Client: How does a binder grip a site made mostly of loops, where exposed backbone and charged side chains surround a few aromatic rings? My target is the bacterial metallothiol transferase FosB: MTIELDHTIVPSRSQVKSAKLLAELLGVSWAEKSVGPFSPVYINSGLTLDFQETDEEFPIYHVCFRVTEDEFDTILDRIKAAGIKYRSTLRGRMDMQINTAFGGRMIYWNEPDGHQWEMLTVSYARQES

My starting nanobody is: QVQLVESGGGLVQAGGSLRLSCAASGLTFSDYTMGWFRQAPGKEREFVAAILTNGRTGYADSVKGRFTISRDNSKNTQYLQMNSLKPEDTAVYYCAADKDFPQLSADDYEYWGQGTQVTVSS

Predicted structure:
Amino acid sequence: MTIELDHTIVPSRSQVKSAKLLAELLGVSWAEKSVGPFSPVYINSGLTLDFQETDEEFPIYHVCFRVTEDEFDTILDRIKAAGIKYRSTLRGRMDMQINTAFGGRMIYWNEPDGHQWEMLTVSYARQES
Amino acid sequence: QVQLVESGGGLVQAGGSLRLSCAASGLTFSDYTMGWFRQAPGKEREFVAAILTNGRTGYADSVKGRFTISRDNSKNTQYLQMNSLKPEDTAVYYCAADKDFPQLSADDYEYWGQGTQVTVSS
Repeated sequence: MTIELDHTIVPSRSQVKSAKLLAELLGVSWAEKSVGPFSPVYINSGLTLDFQETDEEFPIYHVCFRVTEDEFDTILDRIKAAGIKYRSTLRGRMDMQINTAFGGRMIYWNEPDGHQWEMLTVSYARQES
Repeated sequence: QVQLVESGGGLVQAGGSLRLSCAASGLTFSDYTMGWFRQAPGKEREFVAAILTNGRTGYADSVKGRFTISRDNSKNTQYLQMNSLKPEDTAVYYCAADKDFPQLSADDYEYWGQGTQVTVSS
């Protein structure tokens, strides 16, 4: 199967600030402007998040990044250094704890527009064979 | 009206086994994350195990390898098989349900059973 998600649009009140923040936390490249009206964040060699500024209402997105154990440590350090609170569950308090119940590690945090970011080292989205 | 009813608690010696059941009415298990929590006297409710809508299971570190959560959607019932029980497993065990996942905090669960006492003697 060769279908890949190449890019998707994330609505934002400030696309440059949103893109820069996520890119700095994840340790990936980004640009203030590239193709069209977007500020891209280059998640990996095959996926781009295109931040698009708008003053219209938009839904809160939930996006989960699967990362290695070493990337998890580095990204979490950056989240802490930025003063960003995080939580172990999707809808819980900002308990500053890591969820280890489903194998690996995972946390959630919110970006300034309220979108819910998540990172994990072992996916729970599919049943293991 | 949602109702969760636990059963299967009791007194058991250390090293023994118990199987807890939680039967539900007013909700369809396949639409919910189902969980087990426990509360010892003077302590907060703590996460024990959960089974997600897709069948993936999660466990607290303290019970991993000893406890197994499962469900039978046709009977609208979930189970907690507890093996190699220890005195520190003594608690009231609660069945819980919520539409969201993955959940470790008691504050995140919408529906709760009444609890069943498990006592493990040394």

Consultant: It has to repay polar groups for the water they lose while covering the rings. All structures and binding effects here come from assessing modelled interfaces, not from measurement. Numbering is sequential along each chain.

Client: If the binder carried N54K, would its predicted binding get stronger?

Consultant: No, it is predicted to weaken. Asn54, in CDR2, hydrogen-bonds to the backbone of target Tyr124 and Ala125. With lysine, no reliable pose emerges. A short amide probably suits that backbone better than a long, charged chain.

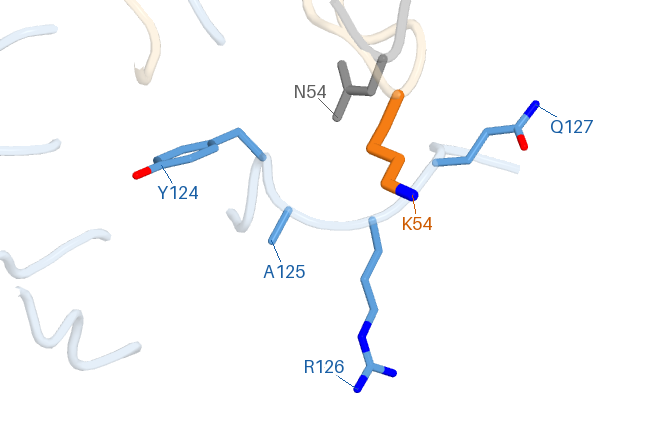
N54K beside target Tyr124 and Ala125, with the old side chain gray, the new one orange and target residues blue. Here and below, any dashes link polar atoms that lie close in one sampled model; a bond that most other predictions lack is treated as absent in the text.

Client: Is G58V+Y59H+F101E likely to be harmful?

Consultant: Yes, likely very harmful. In CDR2, Gly58 grazes target Ala101 and Phe102, while Tyr59 pairs backbones with that alanine. The binder's Phe101, in CDR3, rests on target Tyr124. The variant's placement is uncertain, and no single swap can be blamed.

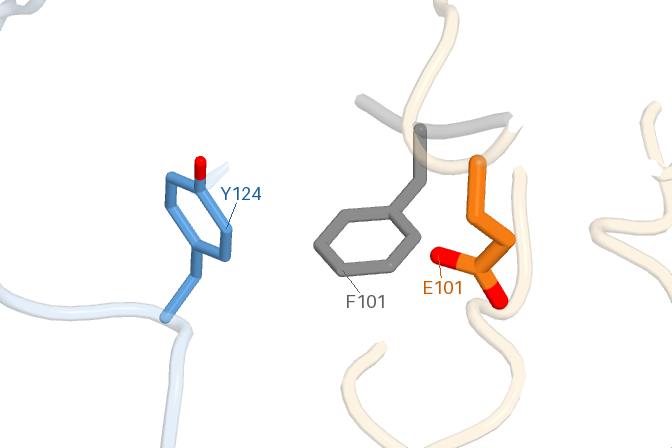
F101E near target Tyr124, overlaid on the earlier pose.

Client: Does N54M+G58W cost us anything?

Consultant: Yes, a large loss is predicted, without a dependable pose. Methionine cannot reproduce the hydrogen bonds of Asn54, and tryptophan may crowd the target where Gly58 sits close.

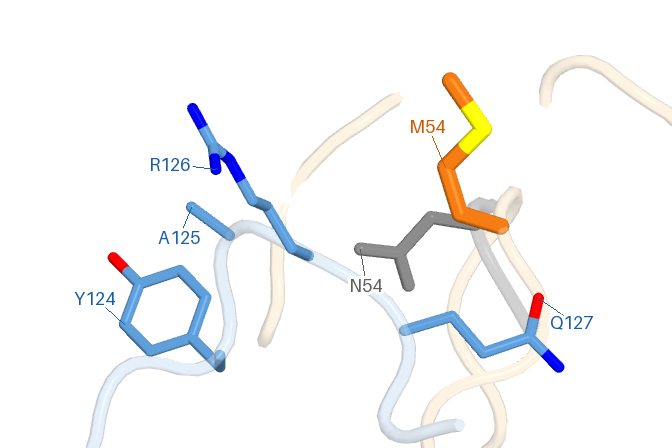
N54M near target Tyr124 and Ala125, overlaid on the earlier pose.

Client: My colleague thinks T57I+G58A+P102Y binds more poorly than the incumbent. Is that so?

Consultant: The prediction sides with your colleague, by a wide margin. Binder Thr57 and Gly58 only brush the target, but Pro102, in CDR3, nestles against target Phe102 and Tyr124. Tyrosine might not fit there, though the unsettled pose leaves the cause open.

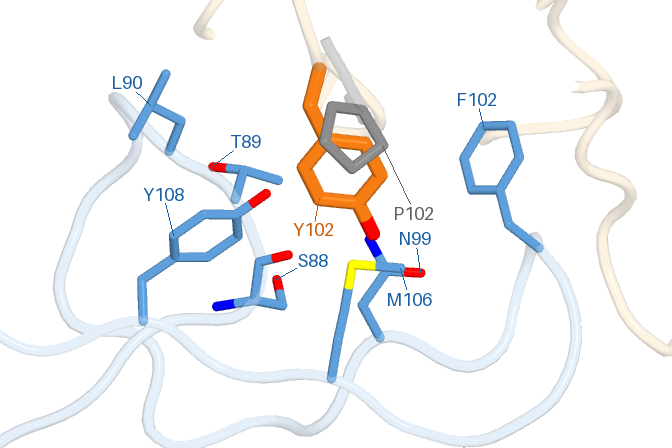
P102Y near target Phe102 and Met106, overlaid on the earlier pose.

Client: Does R56K+G58Q+S105T bind more tightly than the incumbent?

Consultant: No, far less tightly, as modelled. Arg56, in CDR2, hydrogen-bonds to the backbone of target Ser123 and Arg126, lies against Tyr124 and forms a salt bridge with Glu128. Lysine keeps the charge but lacks the flat, branched donor group. The pose is unresolved, so replacing Gly58, or Ser105 at the fringe of target Thr89, could also matter.

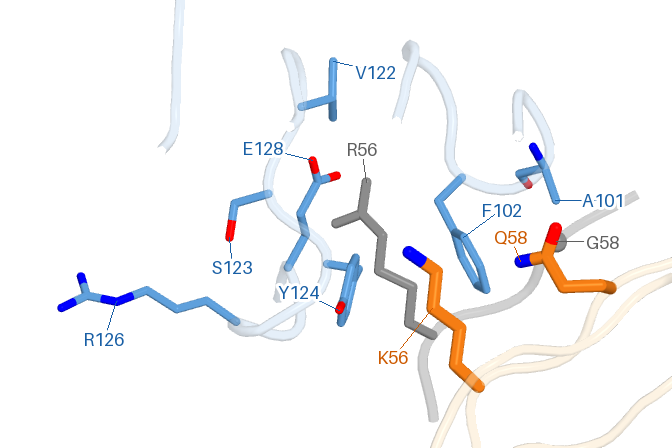
R56K and G58Q near target Phe102, Tyr124 and Glu128.

Client: Claim: L52E+R56S+L104W is a better binder than the incumbent. Agree?

Consultant: Disagree; it is expected to bind far worse, and it finds no convincing pose. Leu52, in CDR2, covers target Phe102 and Tyr124, an unpromising place for a charge. Serine lacks the reach of Arg56, and tryptophan adds bulk where CDR3's Leu104 meets target Asn99 and Ala101. Any could contribute.

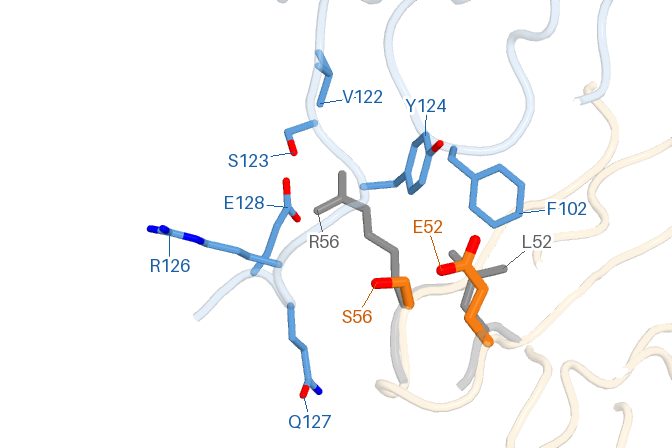
R56S and L52E near target Phe102, Tyr124 and Arg126, overlaid on the earlier pose.

Client: Would L52P+F101L strengthen binding?

Consultant: No, predicted binding weakens greatly. Both original residues touch target Tyr124, and the variant cannot be placed with confidence. Proline might distort CDR2, but its effect isn't isolated.

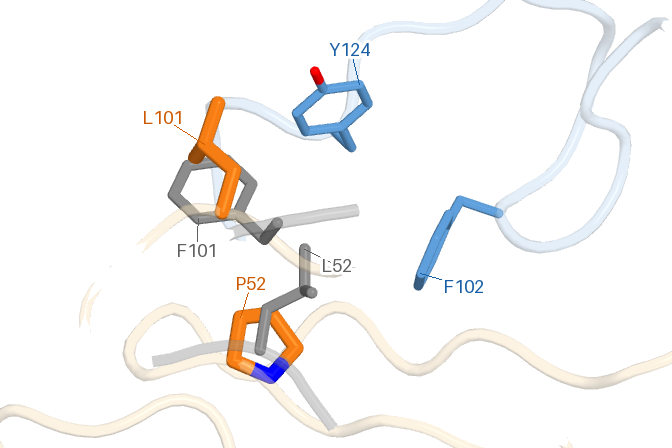
F101L and L52P beside target Phe102 and Tyr124.

Client: Is D108L likely to be harmful?

Consultant: No, likely neutral, so the incumbent stays. Asp108, in CDR3, hydrogen-bonds to target Thr89; leucine instead leans on Thr89, Arg91 and Gly92. Binder Asn54 also gains a hydrogen bond involving backbone with target Gln127. The gains plausibly offset the lost bond.

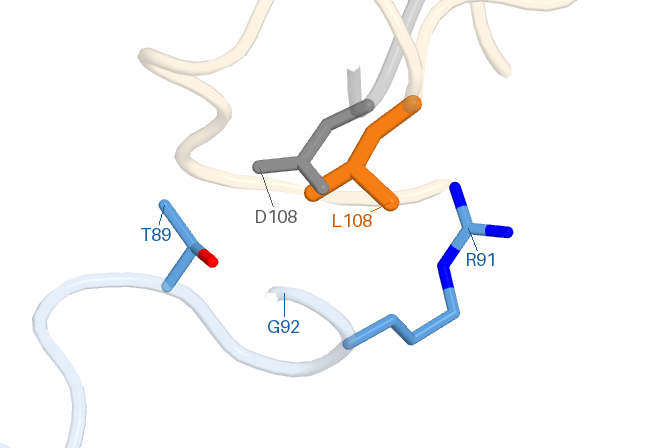
D108L beside target Thr89, Arg91 and Gly92.

Client: Is there a binding cost to L104I+S105R?

Consultant: No, it gains predicted binding and becomes the incumbent. Ile104 keeps contact with target Asn99 but loses Ala101. Where serine hardly reached the target, Arg105 lies along Thr89, Arg93 and Asp95, forming a salt bridge with the aspartate. That may outweigh repulsion from Arg93, though neither swap is tried alone.

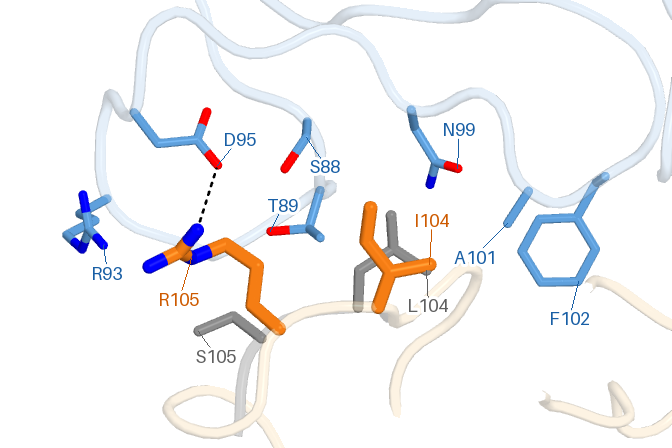
L104I and S105R near target Thr89, Arg93, Asp95 and Asn99.

Client: Is my colleague right that F101I+R105P binds more poorly than this incumbent?

Consultant: Yes, according to the prediction. Ile101 still touches target Tyr124, but Pro105 merely skims Ser88 and Asp95, and the salt bridge disappears. Binder Pro102 also slips off target Met106 and Tyr124, although Arg56 picks up Phe102. The lost charge pair and a shifted CDR3 are plausible causes.

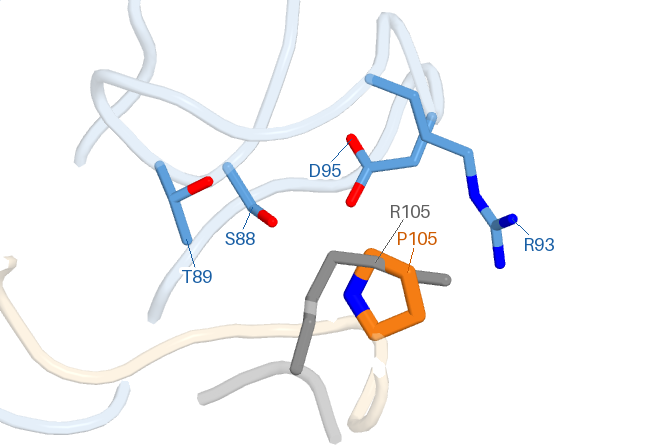
R105P near target Ser88, Thr89, Arg93 and Asp95.

Client: Would R56Y+D100Y+I104E bind more tightly?

Consultant: No, it is computed to bind much less tightly, with no trustworthy pose. It removes the Arg56 side chain and the salt bridge from CDR3's Asp100 to target Arg91, and puts a charge where Ile104 meets target Asn99. Their effects can't be separated.

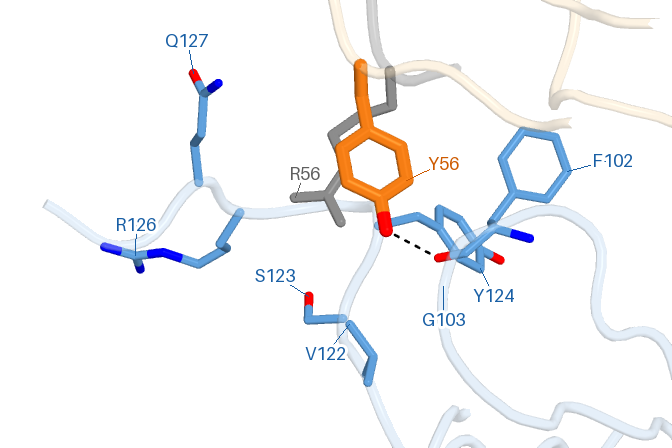
R56Y near target Ser123, Tyr124 and Arg126.

Client: Claim: D108E beats the incumbent. Agree or disagree?

Consultant: Agree, it is predicted to bind better, and we keep it. Glutamate retains the hydrogen bond to target Thr89, and also touches Gly92 and bonds to its backbone. The extra methylene seems to provide reach, as leucine's bulk did, without sacrificing polar bonding.

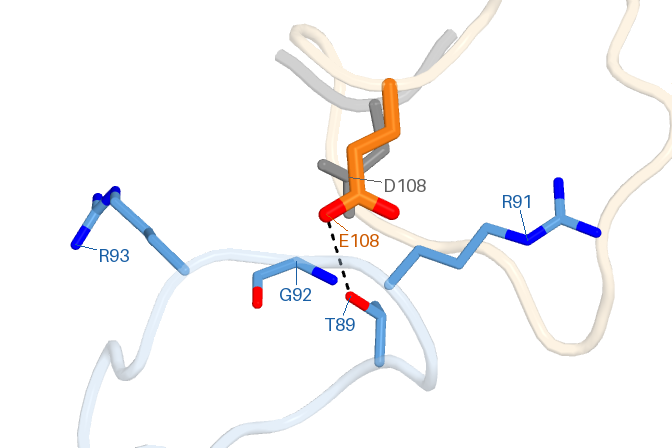
D108E beside target Thr89, Arg91, Gly92 and Arg93.

Client: If the binder also carried D31T+F101G+D107E, would binding get stronger?

Consultant: Yes, in the prediction, making this the incumbent. Position 31, in CDR1, has no steady contact either way. Gly101 gives up target Tyr124, so that contact appears dispensable. In CDR3, Glu107 forms a salt bridge with target Arg93, which aspartate scarcely reached. Binder Arg105 gains a hydrogen bond to the backbone of Arg93, and Glu108 trades its bonds to Thr89 and Gly92 for one with Arg91. Glycine may let the loop resettle, but the credit belongs to the set.

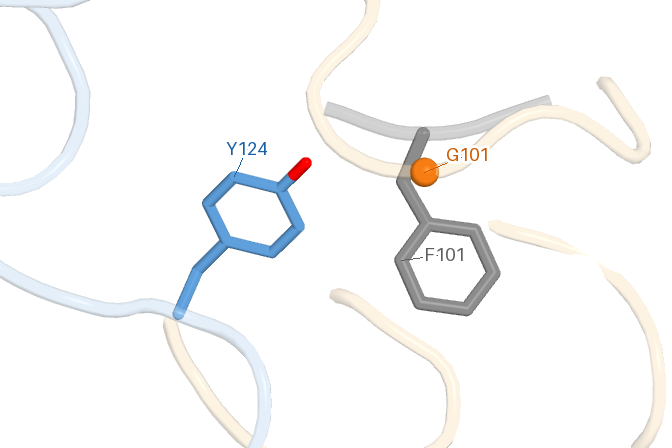
F101G beside target Tyr124.

Client: Is R56L+I104N likely to hurt?

Consultant: Yes, likely a great deal. Leu56 touches target Phe102 and Tyr124 but cannot make arginine's hydrogen bonds to the backbone of Ser123 and Arg126. Asn104 bonds to target Asn99 and touches Ala101, while binder Glu108 shifts from target Arg91 toward Thr89 and Gly92, losing a salt bridge. The new contacts apparently fail to replace the lost polar ones.

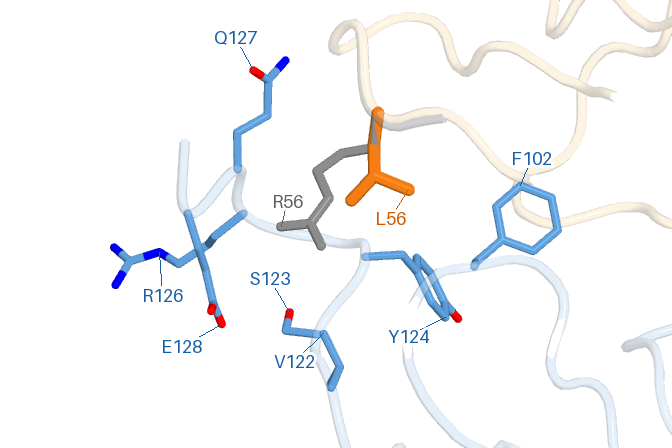
R56L near target Phe102, Ser123, Tyr124 and Arg126.

Client: Does P102R cost us anything?

Consultant: Yes, predicted binding falls sharply. Pro102 sits against target Phe102, Met106 and Tyr124, with a backbone hydrogen bond to Asn99. Arginine keeps that packing and bonds to target Tyr108 and Tyr124, but the Asn99 bond goes, as do some contacts of binder Arg56, Gln103 and Arg105. Burying a charge and losing proline's rigidity probably cost more than the new bonds return.

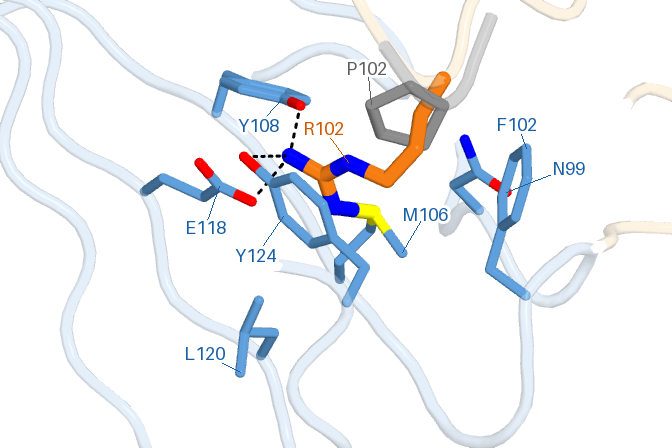
P102R among target Asn99, Phe102, Met106, Tyr108 and Tyr124.

Client: Which design comes out best overall?

Consultant: The one carrying D31T+F101G+L104I+S105R+D107E+D108E. It has a confidently modelled interface and is predicted to bind far better than the start: QVQLVESGGGLVQAGGSLRLSCAASGLTFSTYTMGWFRQAPGKEREFVAAILTNGRTGYADSVKGRFTISRDNSKNTQYLQMNSLKPEDTAVYYCAADKDGPQIRAEEYEYWGQGTQVTVSS

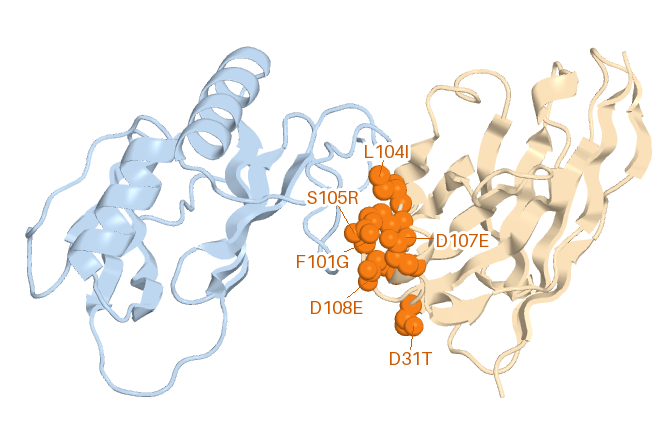
The final complex, with the target pale blue, the binder pale orange and side chains that differ from the start as orange spheres.

Client: So what does this target want from a binder?

Consultant: The predictions favor nonpolar Leu52 and compact Pro102 against the target's Phe102 and Tyr124, with Ile104 beside its Asn99. Its exposed backbone from Ser123 to Arg126 suits hydrogen-bond donors, here Asn54 and Arg56, while binder Tyr59 pairs with the backbone of its Ala101. Along its charged loop, they favor complementary charges with enough reach: binder Asp98, Asp100 and Glu108 for Arg91, Glu107 for Arg93, and Arg105 for Asp95. Binder position 101 can do without a ring.

They argue against lysine at binder position 54 and arginine at 102. Replacing Leu52, Arg56 or Gly58 also looks risky, although that evidence comes only from combined swaps.